Scientist: Our target is Hfq, an RNA-binding protein from Bacillus: MEETKLKVLQKERNRNRNRNRNTVSLQEKLLQEAMQEKKNVTLILLKGFHIKGTIQGYDLYSILIEAEGKQQLVYKHAISTIRF

The starting binder is an antibody Fv, numbered sequentially along each chain: VH: QVQLLESGGKLVKPGGSLRLSCAASGFTFNDYSMIWIRQAPGKGLEWISYINSDGNRKIYADSLMGRFTISRDNAKNSLYLQMNSLRTEDTAVYYCARRLLTFDLDTGSLTLDFHWGQGTLVTVSS VL: DIVMTQSPLSLPVTPGEPASISCRSSQSLLRPIGLNYLEWYLQKPGQSPQLLIYLASNRASGVPDRFSGSGSGTDFTLKISRVEAEDAGVYYCMQSRQFPDTFGGGTKVEIK

Folding the sequences together gives this model.
């Protein structure tokens, strides 16, 4: 439990550093394009779950994703990768 | 470890039909959009069809004139191309491929994964 | 459809020398988000094509740094700084900006 939480905290720190290096701009561009084109994307969570759906919105910290008419708000710190 | 293996290519007479298969292994097939691309002997590459991961969006090159149908069976990790009303100009090696753009939130890197099968030869001749 | 035009059609190269391949598109491949949806592929003799470059300038995994891509909009270039014997084959550009994806006609690189 403590090791898993430490790994999550380390990944969140790495992401904050990446945001400071302007990588948020590229991430946001790709999310914007996927939302405009209504693309199905896959969010790969740090715990291994996959969430597949269309991007309905996002901000600095979260992504709103919809599958089968149901929306989920997913915090970016819980996401490992996005497959477009 | 990622493998795509096409099968079903053979000699067929003009006007005939043929179904190609693409068997996928070494990855989670259900997460990927799939593509068929063909190459006539001695010629360049031609994109011909696309299917999204759920199978509910399919796109075809206009040159096919509605003669081909792409489909997938996610339970069998398989992609299919049903080809009808075959013509001599359909003679080609047919490749299946997967294409995926991935953004890694830990590293901030963007990576394209585009993997091609080995191809299967379809010959349409009298 | 977006028409992709490659030049030259054939490119004989002495090992160790540079090579340059041009690709032009009939429409801009630059999307509003600032990314060019242009890819380069190599098909070695008897093999399936393999990805070299994506988004105009990013090298695919495992591709040597002697390969580089450049360009934006409608004009793109693939450069090989020092050609090796294993680089022989046909090079294709492809646009993925809009369906249907379309390929250039190919450039055959031959080692003299």
């Amino acid at each position: 439990m403590e090791e898993t939480k430490l790994k999550v905290l380390q990944k969140e720190r790495n992401r904050n550093r990446n945001r400071n290096r302007n990588t948020v701009s590229l991430q946001e561009k790709l999310l914007q394009e996927a939302m405009q084109e209504k693309k199905n994307v896959t969010l790969i969570l740090l715990k291994g779950f996959h969430i597949k759906g269309t991007i309905q919105g996002y901000d600095l910290y979260s992504i709103l994703i919809e599958a089968e008419g149901k929306q989920q708000l997913v915090y970016k710190h819980a996401i490992s990768t996005i497959r477009f | 470890q990622v493998q795509l293996l096409e099968s079903g290519g053979k000699l067929v007479k003009p006007g005939g039909s043929l179904r190609l298969s693409c068997a996928a292994s070494g990855f989670t097939f259900n997460d990927y959009s799939m593509i068929w691309i063909r190459q006539a002997p001695g010629k360049g590459l031609e994109w011909i069809s696309y299917i999204n991961s759920d199978g509910n969006r399919k796109i075809y090159a206009d040159s096919l004139m509605g003669r081909f149908t792409i489909s997938r069976d996610n339970a069998k990790n398989s992609l299919y191309l049903q080809m009808n009303s075959l013509r001599t100009e359909d003679t080609a090696v047919y490749y299946c491929a997967r294409r995926l753009l991935t953004f890694d939130l830990d590293t901030g890197s963007l990576t394209l994964d585009f993997h091609w099968g080995q191809g299967t030869l379809v010959t349409v001749s009298s | 459809d977006i028409v992709m035009t490659q030049s030259p059609l054939s490119l004989p190269v002495t090992p160790g020398e540079p090579a340059s391949i041009s690709c032009r598109s009939s429409q801009s491949l630059l999307r509003p988000i600032g990314l060019n949806y242009l890819e380069w592929y190599l098909q070695k003799p008897g093999q399936s094509p393999q990805l070299l470059i994506y988004l105009a300038s990013n090298r695919a995994s495992g591709v040597p740094d002697r390969f580089s891509g450049s360009g934006s909009g409608t004009d793109f270039t693939l450069k090989i700084s020092r050609v090796e014997a294993e680089d022989a084959g046909v090079y294709y550009c492809m646009q993925s900006r809009q369906f249907p994806d379309t390929f250039g006609g190919g450039t055959k690189v031959e080692i003299k």

Where does it sit?

Colleague: Heavy CDR-H3 runs along target S80 to F84, pairing backbone to backbone, while light CDR-L1 meets the target helix bearing L26, K29 and E33. All structures and binding effects here come from computation rather than measurement.

Scientist: Is binding preserved in the heavy G108R variant?

Colleague: No, it's predicted to be reduced. This CDR-H3 glycine only grazes target T23, and with arginine there is no reliable pose. The loop may need glycine's flexibility or small size.

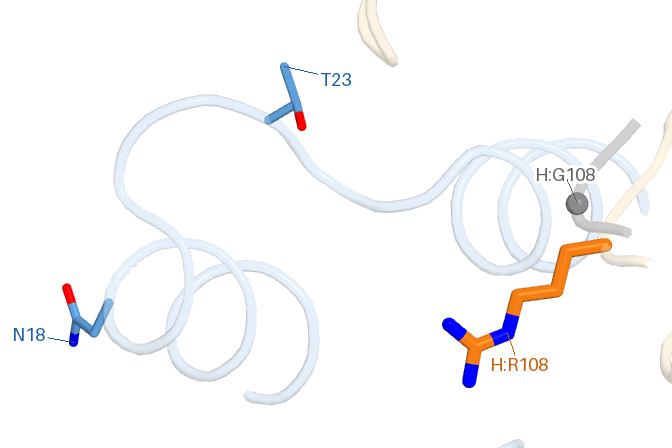
Heavy G108R near target N18 and T23, with the old side chain gray, the new one orange and target residues blue. Here and below, any dashes link polar atoms that lie close in one sampled model; only those that persist from model to model count as bonds in the text.

Scientist: Does heavy N52S + L105A leave affinity intact?

Colleague: No, predicted affinity drops. N52 in CDR-H2 only brushes target N40, whereas L105 in CDR-H3 nestles against target K76 and I79 through I82, its backbone hydrogen-bonded to S80. The variant's placement is uncertain, and this pair alone can't assign blame.

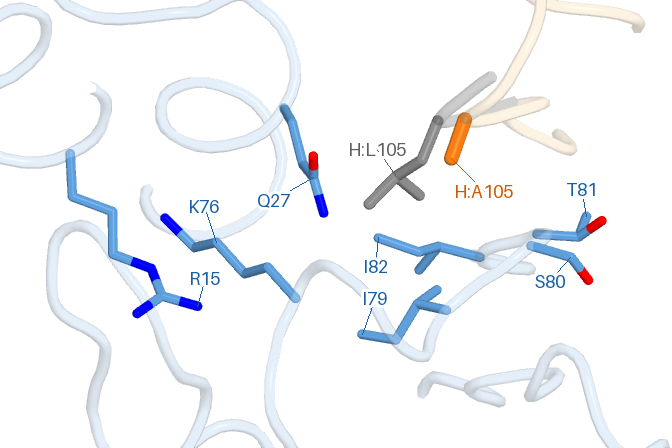
Heavy L105A with target K76 and I79 through I82.

Scientist: Categorise heavy L105A by itself.

Colleague: Affinity-reducing in the prediction, again without a dependable pose. Alanine can still make backbone hydrogen bonds, so leucine's nonpolar bulk is probably what's missed.

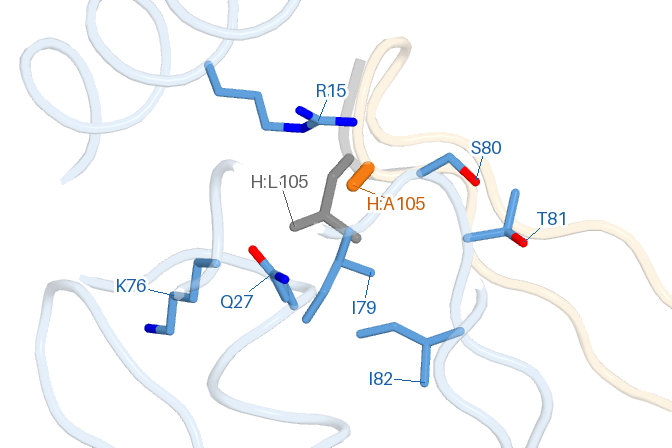
Heavy L105A beside target K76, S80 and I82.

Scientist: Would heavy T107W hurt the binder's grip?

Colleague: Yes, it's expected to weaken binding. This CDR-H3 threonine hardly reaches target N18, and the variant can't be placed with confidence. Tryptophan may be too large here.

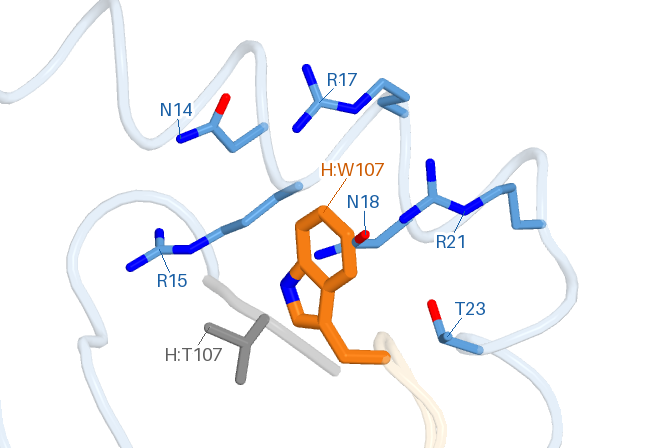
Heavy T107W, laid onto the earlier design's pose, near target N14, N18 and R21.

Scientist: Does heavy F103I cost us anything?

Colleague: Yes, some predicted binding is lost. F103 in CDR-H3 rests against target Q27 and hydrogen-bonds to I82 through the backbone. Isoleucine yields no clear pose, perhaps because a branched chain can't replace the flat ring.

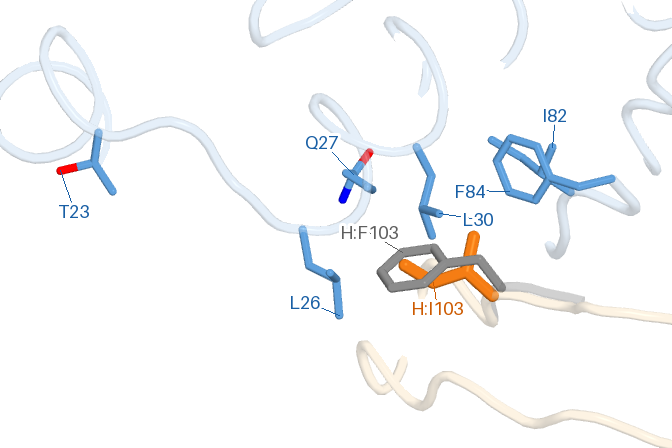
Heavy F103I among target L26, Q27, L30 and I82.

Scientist: Is binding preserved with heavy L105R?

Colleague: No, it's predicted to fall sharply, with no trustworthy pose. A long, charged side chain likely suits the patch around target I79 and I82 poorly, especially beside positive K76. Together with alanine, this suggests the position needs both bulk and nonpolar character.

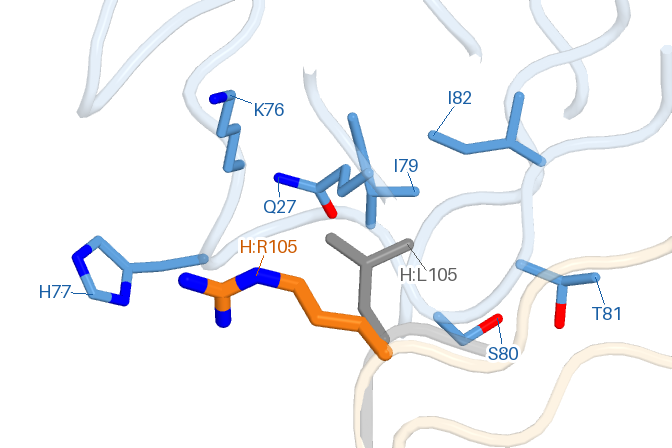
Heavy L105R beside target K76, I79 and I82.

Scientist: Does light Y37I leave affinity intact?

Colleague: Yes, predicted affinity is about the same, and the incumbent, our best design so far, stays. This CDR-L1 tyrosine leans on target E33 and hydrogen-bonds to it, while isoleucine makes no lasting contact. That bond appears dispensable.

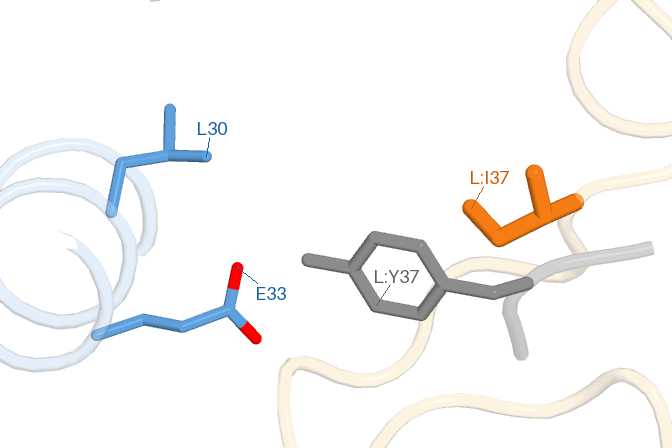
Light Y37I near target L30 and E33.

Scientist: How would you categorise heavy L110H + light R31N?

Colleague: Affinity-reducing, as modelled. Heavy L110 in CDR-H3 lies against target L26 and L30, and light R31 in CDR-L1 forms salt bridges with target E33 and E37. The variant has no convincing pose. Added polarity against the leucines, lost charge beside the glutamates, or both could be responsible.

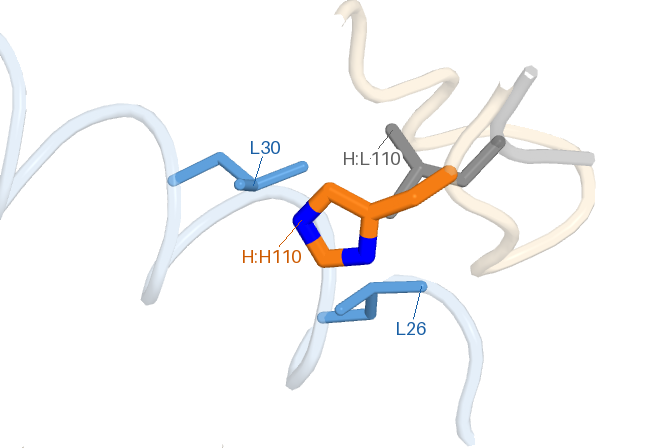
Heavy L110H, laid onto the earlier design's pose, beside target L26 and L30.

Scientist: Would heavy N52R hurt the grip?

Colleague: No, predicted binding holds steady, and the incumbent remains. Where asparagine just skims target N40, arginine lies against it and hydrogen-bonds to the K38 backbone. But heavy D54 loses its salt bridge to target K52, so gain and loss may cancel.

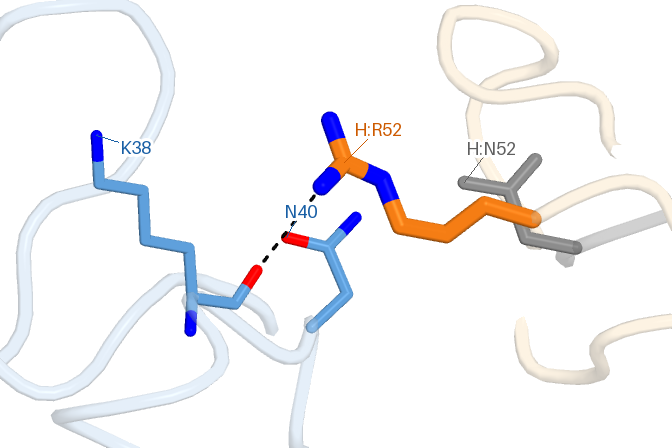
Heavy N52R near target K38 and N40.

Scientist: Does heavy D54E + L110F cost us any binding?

Colleague: Yes, the prediction is weaker and the pose unresolved. Glutamate keeps the CDR-H2 charge that pairs with target K52 but lengthens its reach, while phenylalanine stays nonpolar but puts a ring against target L26 and L30. Either might fit poorly; their effects can't be separated.

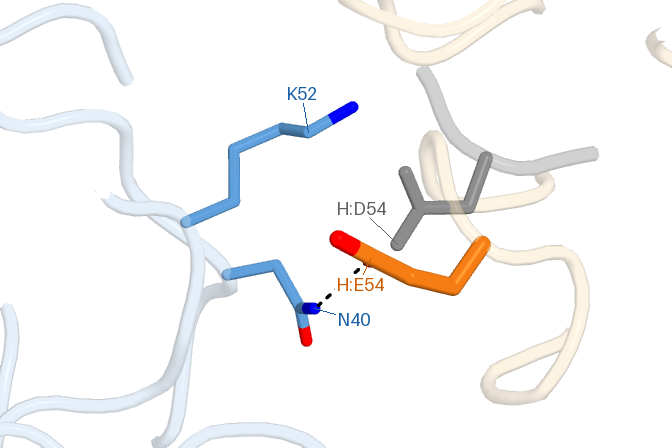
Heavy D54E near target N40 and K52.

Scientist: Is binding preserved in the heavy L101Q variant?

Colleague: Preserved and improved, by prediction, making this the incumbent. Glutamine keeps this CDR-H3 position's backbone hydrogen bond to target F84 but gives up leucine's packing against L30. Heavy F103 now contacts target F84 and heavy D106 hydrogen-bonds to target N14, although heavy D54's salt bridge to K52 goes. The benefit may come from the loop settling differently.

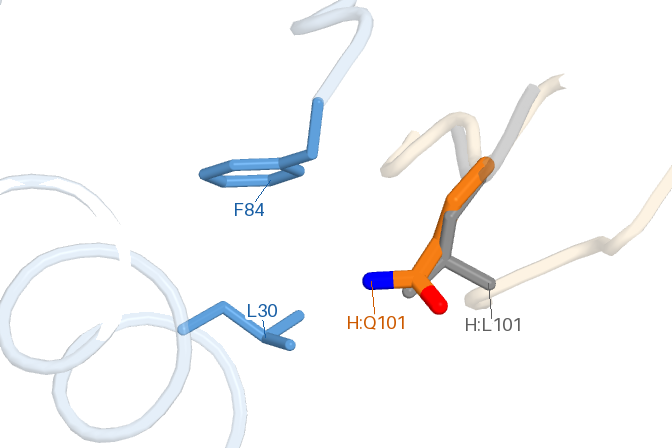
Heavy L101Q beside target L30 and F84.

Scientist: Does heavy D106L leave affinity intact?

Colleague: Yes, computed affinity is essentially unchanged, so we keep the incumbent. This CDR-H3 aspartate forms a salt bridge with target K11 and hydrogen bonds with N14 and N18. Leucine merely brushes target L46 and S80. Those polar contacts apparently add little, perhaps because water competes for them.

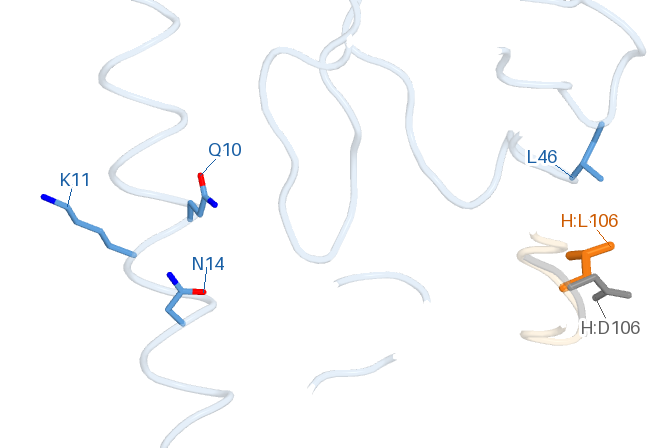
Heavy D106L with target K11, N14 and L46.

Scientist: Categorise heavy F103I now that heavy Q101 is present.

Colleague: Strongly affinity-reducing in the prediction, with no reliable pose. In this incumbent the ring contacts target L26, Q27, L30 and F84. That broad, mostly nonpolar seat may explain why replacing it costs more than before.

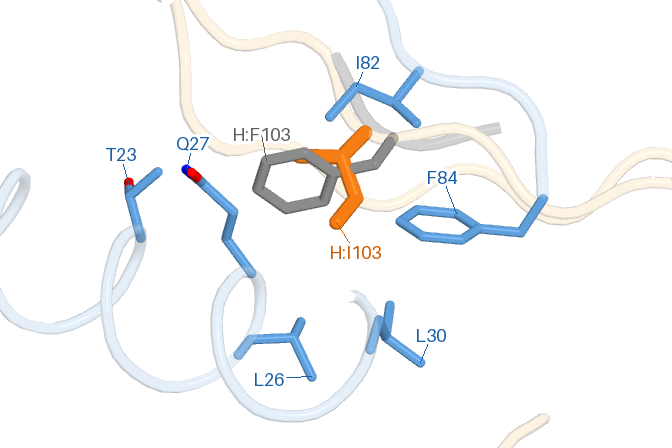
Heavy F103I among target L26, Q27, L30 and F84.

Scientist: Would light I33T hurt the grip?

Colleague: No, it's predicted to improve it greatly, and the variant becomes the incumbent. At this CDR-L1 position threonine still lies against target K29 and E33, though isoleucine's backbone hydrogen bond to K29 disappears. Heavy Q101 also gains packing against target F84. A smaller, polar residue may suit these charged neighbours, but the contacts don't fully explain so large a gain.

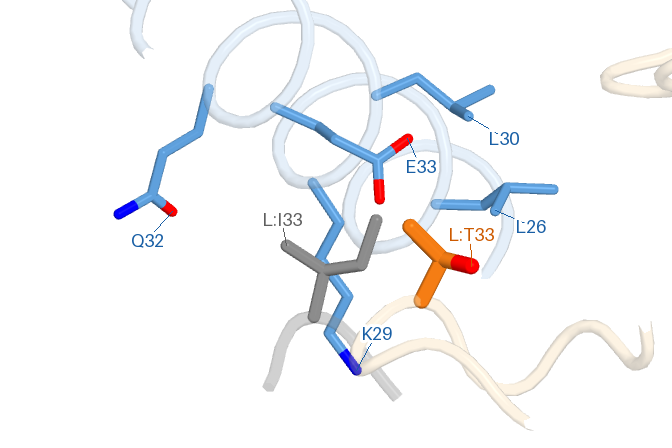
Light I33T beside target K29 and E33.

Scientist: Does heavy Q101V cost us anything?

Colleague: Yes, much predicted binding is lost. Valine retains the backbone bond to target F84 but not the packing. Light L35 picks up target K29, but heavy D31 loses its hydrogen bond to target H50 and salt bridge to R83, and heavy L105 loses target R15. Since glutamine outperforms both leucine and valine, a long, polar side chain may fit best.

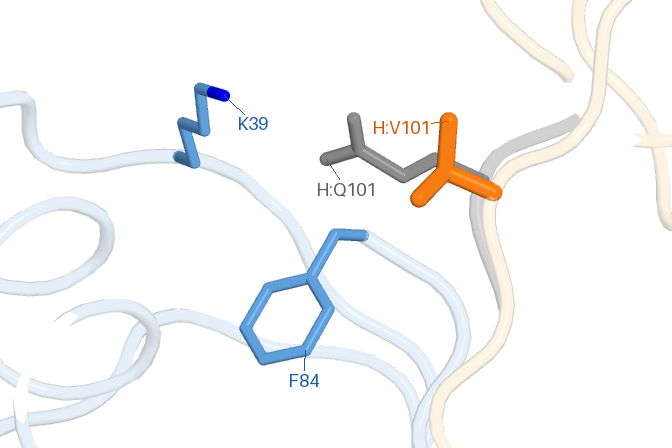
Heavy Q101V near target K39 and F84.

Scientist: Is binding preserved with heavy N30S + T102A?

Colleague: Preserved and improved in the model, so this is the new incumbent. Serine in CDR-H1 keeps asparagine's backbone hydrogen bond to target K52. In CDR-H3, threonine's packing against target T81 gives way to alanine's light touch on T81 through R83. Heavy D104, L105 and D106 also lose packing against target T81, R15 and K11, respectively. These losses don't explain the gain, and neither mutation can be credited alone.

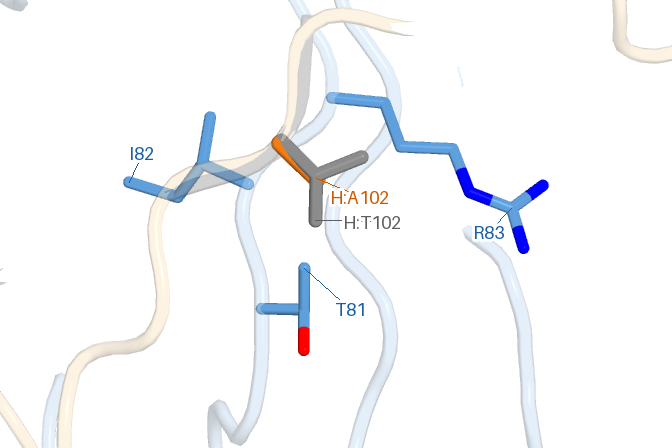
Heavy T102A beside target T81, I82 and R83.

Scientist: Which design comes out best overall?

Colleague: The one carrying heavy N30S + L101Q + T102A and light I33T. It has a confidently modelled interface and is predicted to bind far better than the start: VH: QVQLLESGGKLVKPGGSLRLSCAASGFTFSDYSMIWIRQAPGKGLEWISYINSDGNRKIYADSLMGRFTISRDNAKNSLYLQMNSLRTEDTAVYYCARRLQAFDLDTGSLTLDFHWGQGTLVTVSS VL: DIVMTQSPLSLPVTPGEPASISCRSSQSLLRPTGLNYLEWYLQKPGQSPQLLIYLASNRASGVPDRFSGSGSGTDFTLKISRVEAEDAGVYYCMQSRQFPDTFGGGTKVEIK

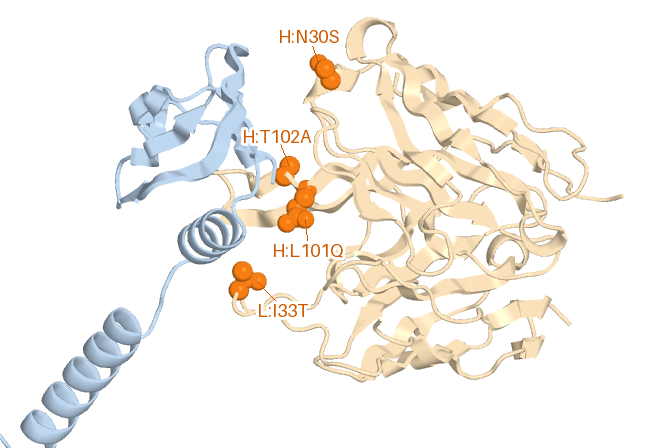
The final complex, with the target pale blue, the binder pale orange and side chains that differ from the start as orange spheres.

Scientist: So what does this target want from a binder?

Colleague: The predictions favor a CDR-H3 whose backbone pairs with target F84, I82 and S80 through heavy 101, 103 and 105. They prefer glutamine at heavy 101, an aromatic ring at 103 against target L26, Q27, L30 and F84, and nonpolar leucine at 105 against target K76 and I79 through I82. At light 33 they prefer small, polar threonine beside target K29.

Around that core, heavy D31, Y32 and L100 engage target R83, heavy L110 and light L35 cover target L30 and L26, and light R31 complements target E33 and E37. None of these is varied alone, so their importance is less certain. Heavy 52, heavy 106 and light 37 tolerate the single mutations tried.

The predictions argue against valine at heavy 101, isoleucine at 103, alanine or arginine at 105, and bulky replacements at 107 or 108.